The target is quinol monooxygenase YgiN from Curtobacterium.

Target sequence: MVQNGFVVEFTAAAGREDEVAAFLVSAREMVEREPETITWFAFRKDKRTFGIFDAFETEEGRAFHLQGEVRRAIDANGELFAVQPTITPVDLIAAKLPH

Starting nanobody, numbered sequentially rather than by an antibody scheme: EVQLVESGGGLVQAGGSLRLFCAASGFTFSDYLLAWLRQAPGKRREWVAMISESGRTGYADSVKDRFTISRDNAKNTVSLQMNSLKPEDTAIYFCAAIEEKLSPGKPPKYHWGQGTQVTVSS

Co-folded model of the target and the binder:
Amino acid sequence: MVQNGFVVEFTAAAGREDEVAAFLVSAREMVEREPETITWFAFRKDKRTFGIFDAFETEEGRAFHLQGEVRRAIDANGELFAVQPTITPVDLIAAKLPH
Amino acid sequence: EVQLVESGGGLVQAGGSLRLFCAASGFTFSDYLLAWLRQAPGKRREWVAMISESGRTGYADSVKDRFTISRDNAKNTVSLQMNSLKPEDTAIYFCAAIEEKLSPGKPPKYHWGQGTQVTVSS
Repeated sequence: MVQNGFVVEFTAAAGREDEVAAFLVSAREMVEREPETITWFAFRKDKRTFGIFDAFETEEGRAFHLQGEVRRAIDANGELFAVQPTITPVDLIAAKLPH
Repeated sequence: EVQLVESGGGLVQAGGSLRLFCAASGFTFSDYLLAWLRQAPGKRREWVAMISESGRTGYADSVKDRFTISRDNAKNTVSLQMNSLKPEDTAIYFCAAIEEKLSPGKPPKYHWGQGTQVTVSS
């Protein structure tokens, strides 16, 4: 059962919107190597605004994800973003997951 | 005041070994995920190894089976045993700590050391 997660928000730099989309698509492959990251969604809100929502069963699994390959890739690709992406911890108060 | 201080760096020939240490002052490592990162000349800082409060470890593929992270909460230290060193391991090595329990709505915060130089000659 997932209990906690992150909401991550990205704003693409002008003209870099498709590169941010491609970056998020490639990040899925990194997440596939993380067995505790069992819920992960990357999404686009509008032309320049993107996000990730993910959820974890334990604080330890979330902490490992925060220090994982996706976090390192975000840090390495700062030029794609108009502002530094934000990472906001959340507690889940309700969840419905596929079986 | 919260500080992390790395030590144990130096010059070593390829194939050799070094052990790095990191000590905390102003806080204890209990409840923290601990990590070693490195920054090679002209490159971004990258994660090398991490260890949770419970002792669970993770390693970058480039160092797996050669490096070992360990922690000693009683001494408030984390260490990195580096074996079979290669010239590409040359970097400034940093230790880092982040609380495992995060508060909702508050961005994660990190404690970082100043780094210790490791140079591997061929």

All structures and binding effects here are computed predictions, not experimental measurements.

## Candidate 1: Pro104 to Lys

Pro104, in the binder's CDR3, rests against the target's Asp91. Lysine here is predicted to impair binding severely, so the starting design remains the incumbent. The model finds no reliable pose, despite the opposite charges on offer. Proline's rigid ring may be needed to shape the loop.

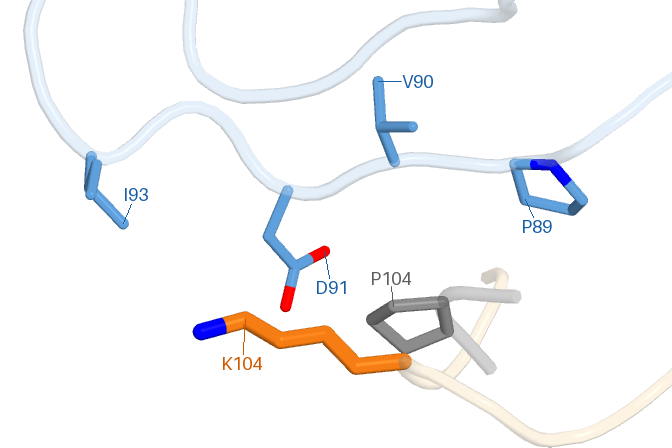
Pro104 to Lys overlaid on the earlier pose, with the old side chain gray, the new one orange, and target Pro89, Val90, Asp91 and Ile93 blue. Here and below, any dashes link polar atoms that lie close in one sampled model; the discussion ignores those that don't recur across predictions.

## Candidate 2: Ser103 to Pro

Neighboring Ser103 only grazes the target's Pro89. The proline version ranks about the same and is not kept. Proline is just as peripheral, while the binder's Leu102 trades packing against target Arg62 for a backbone hydrogen bond to it.

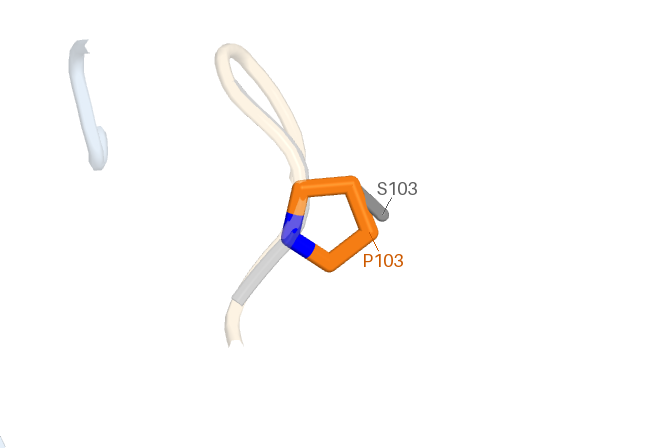
Ser103 to Pro, with no target residue close enough to draw.

## Candidate 3: Pro108 to Trp

Pro108 in CDR3 sits on a hydrophobic patch formed by target Leu66, Ile87 and Pro89. With tryptophan, predicted binding is weaker. No dependable pose emerges; the indole suits a greasy surface chemically but is probably too bulky here.

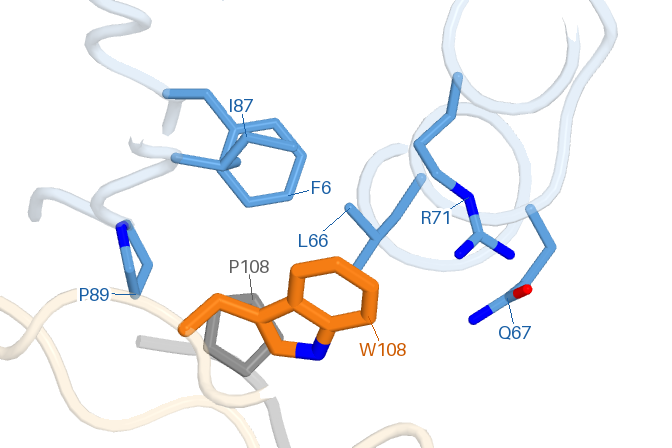
Pro108 to Trp beside target Phe6, Leu66, Gln67, Arg71, Ile87 and Pro89.

## Candidate 4: Gly105 to Leu

Gly105 in CDR3 shares a backbone-to-backbone hydrogen bond with target Pro89. The leucine candidate ranks far lower and cannot be placed with confidence. Glycine may permit a close approach or backbone turn that leucine cannot.

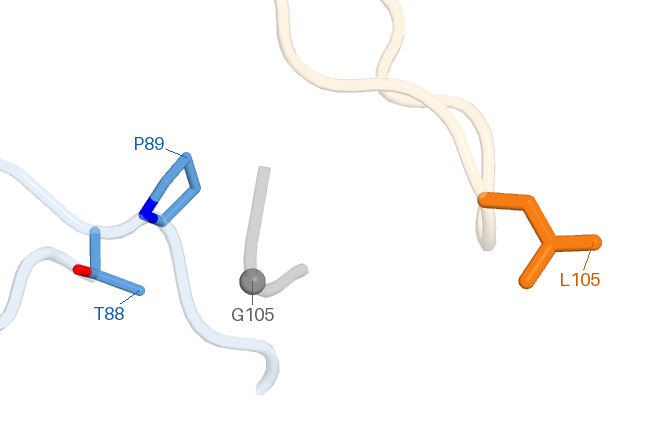
Gly105 to Leu overlaid on the earlier pose, with target Thr88 and Pro89.

## Candidate 5: Ser103 to Arg

This edit replaces the CDR3 serine that brushes target Pro89. By the model, the result is less likely to bind. Its pose is uncertain, and serine's marginal contact does not explain the loss.

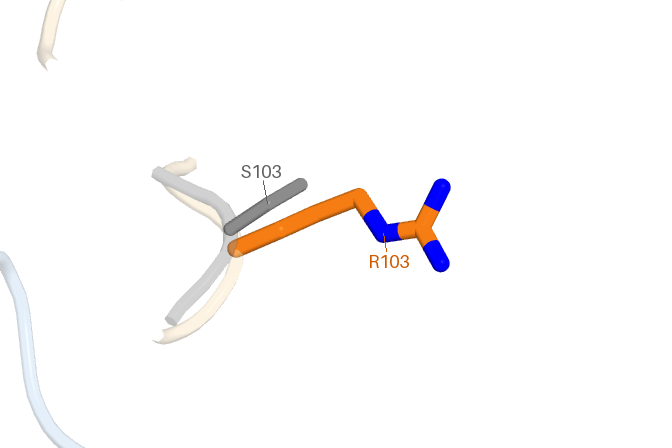
Ser103 to Arg, with no target residue in drawing range.

## Candidate 6: Ser52 to Arg

Ser52 in CDR2 hydrogen-bonds to target Glu60 and lies against both Glu60 and Phe64. Arginine is predicted to destabilize the complex greatly, leaving no trustworthy pose. It could pair with glutamate in principle, but this spot likely has room only for a small side chain.

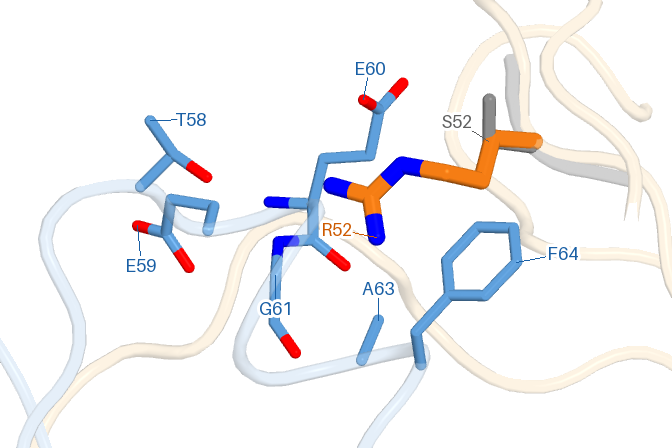
Ser52 to Arg overlaid on the earlier pose, with target Thr58, Glu59, Glu60, Gly61, Ala63 and Phe64.

## Candidate 7: Gly58 to Ser

Gly58 in CDR2 scarcely reaches target Phe64. Serine leaves predicted binding essentially unchanged and is not adopted. It does settle against Phe64, but that added contact apparently counts for little.

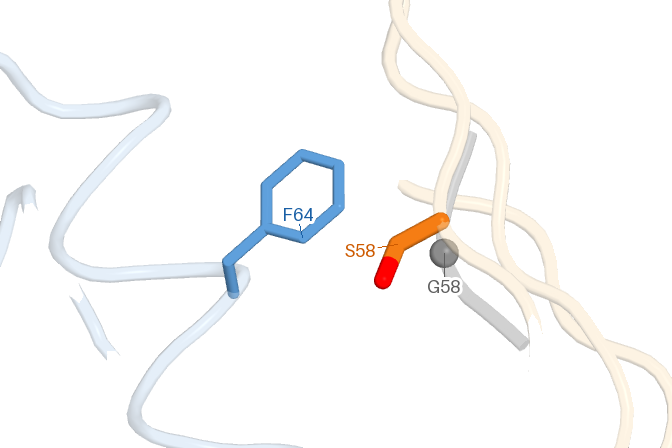
Gly58 to Ser beside target Phe64.

## Candidate 8: Leu102 to Asp

Leu102 in CDR3 nestles among target Phe6, Arg62 and Pro89. Predicted binding is far weaker with aspartate, and the model cannot settle on a pose. Losing hydrophobic packing and burying a charge probably outweigh any attraction to Arg62.

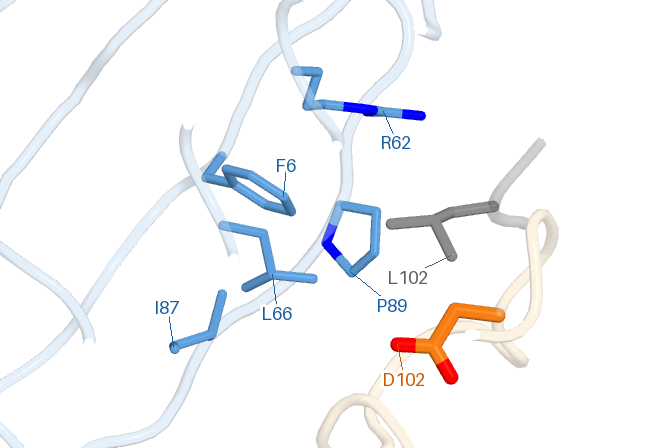
Leu102 to Asp overlaid on the earlier pose, with target Phe6, Arg62, Leu66, Ile87 and Pro89.

## Candidate 9: Lys101 to Glu

Lys101 in CDR3 leans on target Glu59. Reversing its charge makes the nanobody much less likely to bind, by the model. There is no reliable pose to inspect, but repulsion from the target's Glu59 and Glu60 is a plausible cause.

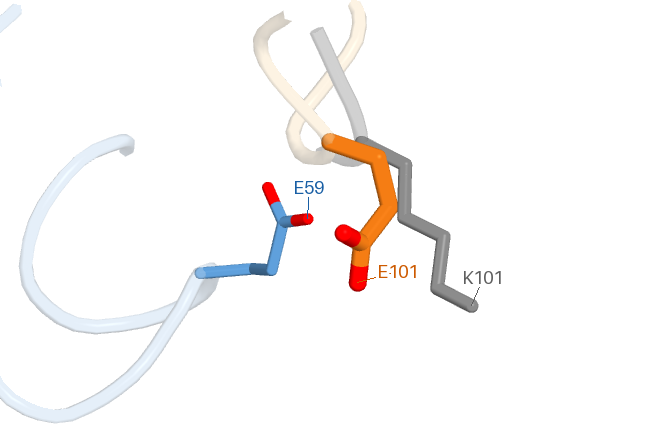
Lys101 to Glu overlaid on the earlier pose, with target Glu59.

## Candidate 10: Pro108 to Ile

Pro108 is the CDR3 residue covering target Leu66, Ile87 and Pro89. Isoleucine is predicted to improve binding, and this candidate becomes the incumbent. Ile108 keeps those contacts, reaches target Phe6 and forms a backbone-to-backbone hydrogen bond with target Ile87. Unlike proline, isoleucine has a backbone NH to donate, and it probably fits the patch better than tryptophan.

The pose also shifts. Framework Arg45 and Trp47 pick up target Ile74 and Arg71, respectively, while the binder's Leu33 leaves target Ala63 and Phe64, so the gain may not be purely local.

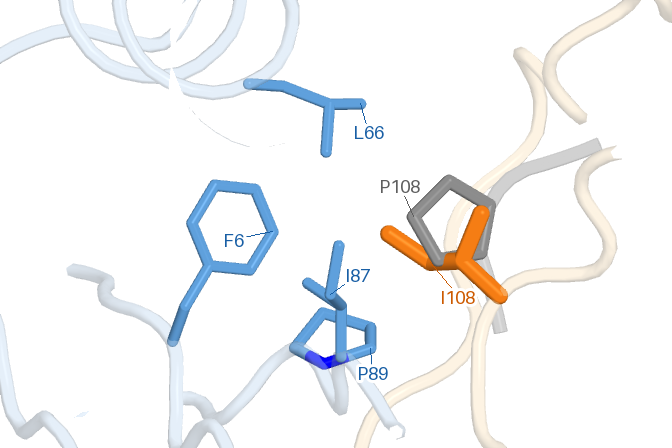
Pro108 to Ile beside target Phe6, Leu66, Ile87 and Pro89.

## Candidate 11: Ser103 to Pro

In the Ile108 incumbent, Ser103 still only skims target Pro89. This time proline ranks lower. Its own contact stays marginal, but hydrogen bonds from binder Arg45 to target Ile74 and from binder Tyr110 to target Gln84 disappear, despite some new packing elsewhere. A stiffer loop may suit the shifted pose less well.

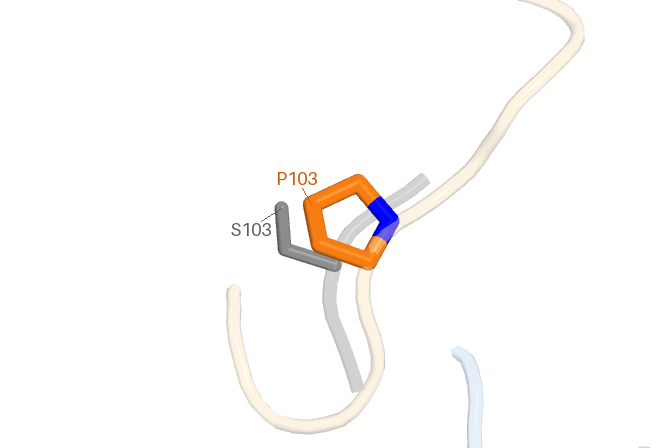
Ser103 to Pro, with no target residue near enough to show.

## Candidate 12: Ser54 to Arg

Ser54 in CDR2 hydrogen-bonds to target Glu60 in the starting design but has no steady contact in the incumbent. Arginine is predicted to impair binding sharply, and no convincing pose is found. Lost contacts cannot explain this; the long side chain may crowd CDR2.

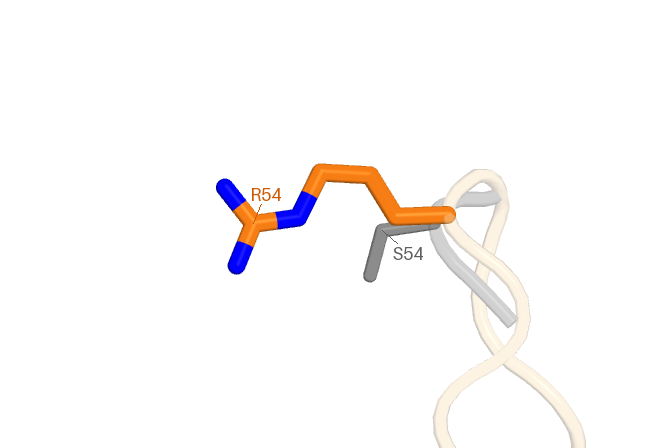
Ser54 to Arg overlaid on the earlier pose, with no target residue close enough to draw.

## Candidate 13: Tyr110 to Glu

In the incumbent, CDR3's Tyr110 lies against target Val70, Ala73, Gln84 and Ile87, with hydrogen bonds to Gln84 and the backbone of Pro85. Glutamate is predicted to stabilize the complex greatly, giving a new incumbent with both Ile108 and Glu110.

Glu110 exchanges those contacts for a salt bridge with target Arg71, and the pose shifts again. The binder's Leu33 now meets target Ala63, Phe64 and Gln67, while framework Arg45 and Trp47 release target Ile74 and Arg71. The charge pair likely favors a better seating on this helical face, so a residue with many contacts can still be worth replacing.

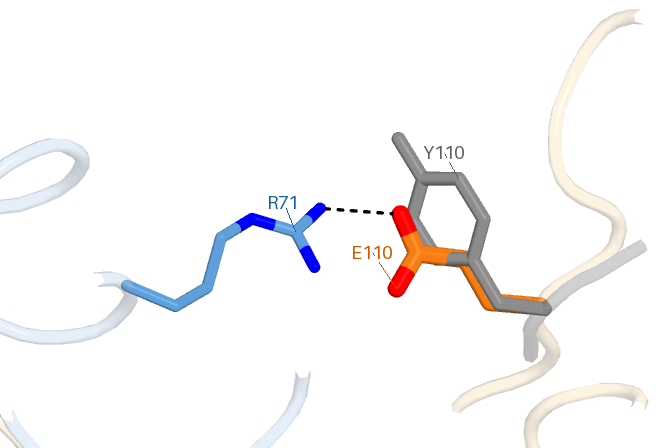
Tyr110 to Glu beside target Arg71, with the old binder overlaid on the new pose.

## Candidate 14: Leu33 to Val

Leu33 in CDR1 spans target Ala63, Phe64 and Gln67. With valine, the design ranks far below the incumbent. Val33 keeps Ala63 and Phe64 but misses Gln67, and the binder's Ile98 loses target Ala63. Leucine's extra reach seems to matter, however conservative the edit looks.

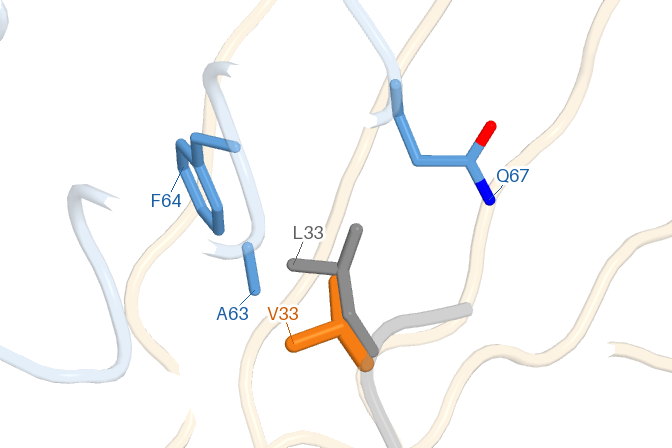
Leu33 to Val beside target Ala63, Phe64 and Gln67.

## Candidate 15: Ser52 to Tyr

CDR2's Ser52 touches target Glu60 and Phe64 and hydrogen-bonds to the former. Tyrosine makes predicted binding much weaker. The ring contacts both residues but loses the hydrogen bond, and among other rearrangements the binder's Leu33 comes off target Phe64 and Gln67. As with arginine, excess bulk is the likely problem.

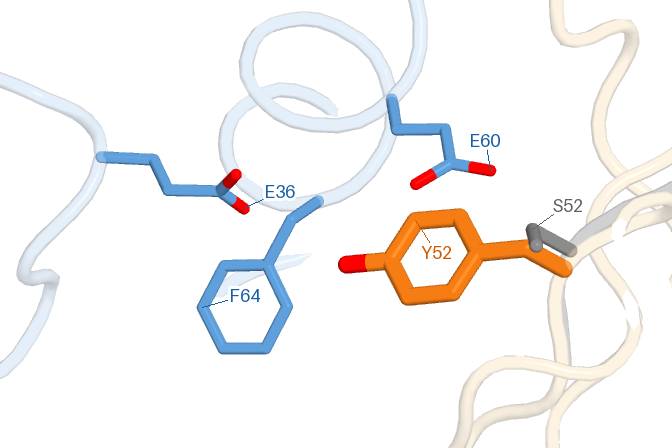
Ser52 to Tyr beside target Glu36, Glu60 and Phe64.

## Candidate 16: Pro104 to Ser

Pro104 in CDR3 still rests on target Asp91. Serine is predicted to destabilize the complex substantially. It gains a hydrogen bond to Asp91, but the binder's Gly105 loses its backbone bond to target Pro89, and binder Ile98 leaves target Ala63. Together with the lysine result, this suggests that loop shape matters more here than a polar partner for Asp91.

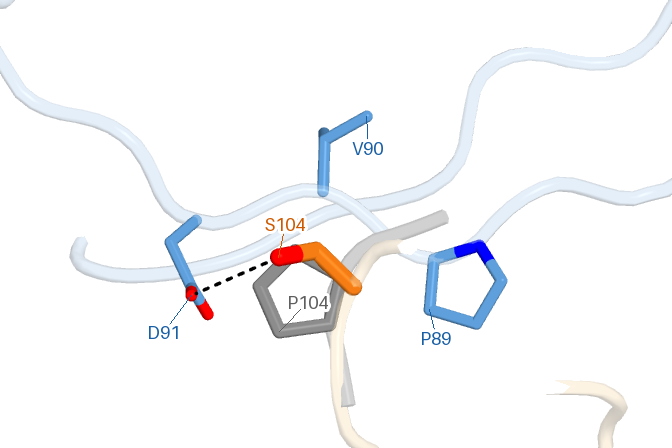
Pro104 to Ser beside target Pro89, Val90 and Asp91.

## Candidate 17: Ser54 to Asn

In the current pose, CDR2's Ser54 again hydrogen-bonds to target Glu60. Asparagine ranks about level with the incumbent, which stays. Asn54 only brushes Glu60, while the binder's Glu100 gains contact with that residue. The serine's hydrogen bond appears dispensable.

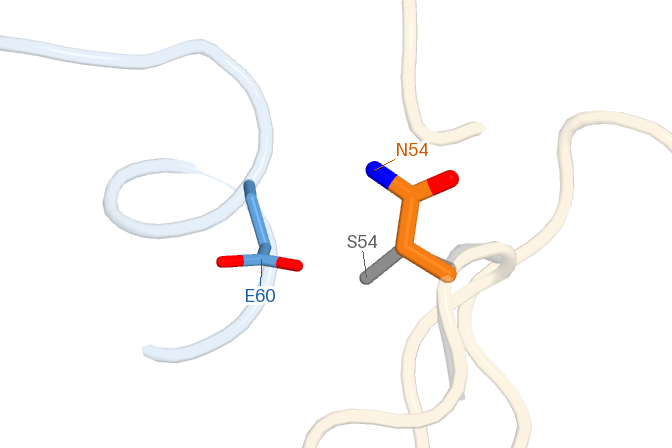
Ser54 to Asn beside target Glu60.

## What the predictions favor

The best design is candidate 13, which carries Pro108 to Ile and Tyr110 to Glu. It ranks far above the start and has a confidently modelled interface.

Final sequence: EVQLVESGGGLVQAGGSLRLFCAASGFTFSDYLLAWLRQAPGKRREWVAMISESGRTGYADSVKDRFTISRDNAKNTVSLQMNSLKPEDTAIYFCAAIEEKLSPGKPIKEHWGQGTQVTVSS

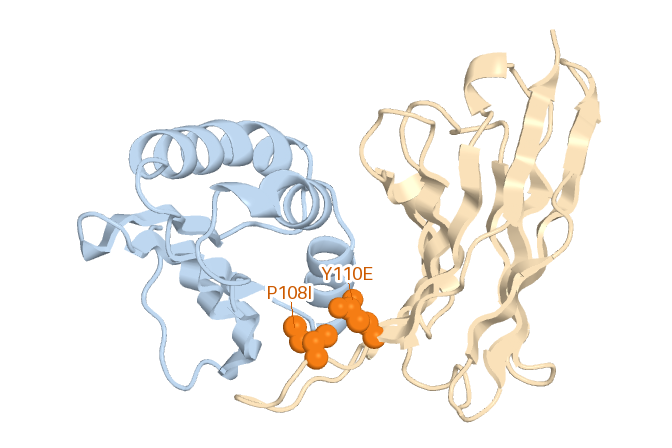
The whole final complex, with the target pale blue, the binder pale orange and the side chains that differ from the start as orange spheres.

In CDR3, the predictions favor medium-sized aliphatic side chains at 102 and 108, which together cover target Phe6, Leu66, Ile87 and Pro89. They also favor keeping Pro104 and Gly105, apparently to hold the loop's backbone against the target's strand. Charges do best matched locally, with an acid at binder position 110 for target Arg71 and lysine at 101 beside target Glu59.

On the target's helical face, the model prefers leucine's reach at binder position 33 and a small hydrogen-bonding residue at 52. The binder's Met50 and Ile98 add packing there, and Arg56 forms salt bridges with target Glu36 and Glu60, though no edit tests these three.

Binder positions 54 and 58 tolerate modest polar replacements without predicted gain. The predictions argue against bulk at 52, arginine at 54 or 103, proline at 103 alongside Ile108, tryptophan at 108, acids at 101 or 102, and giving up the loop's Pro104 or Gly105 for a possible side-chain contact.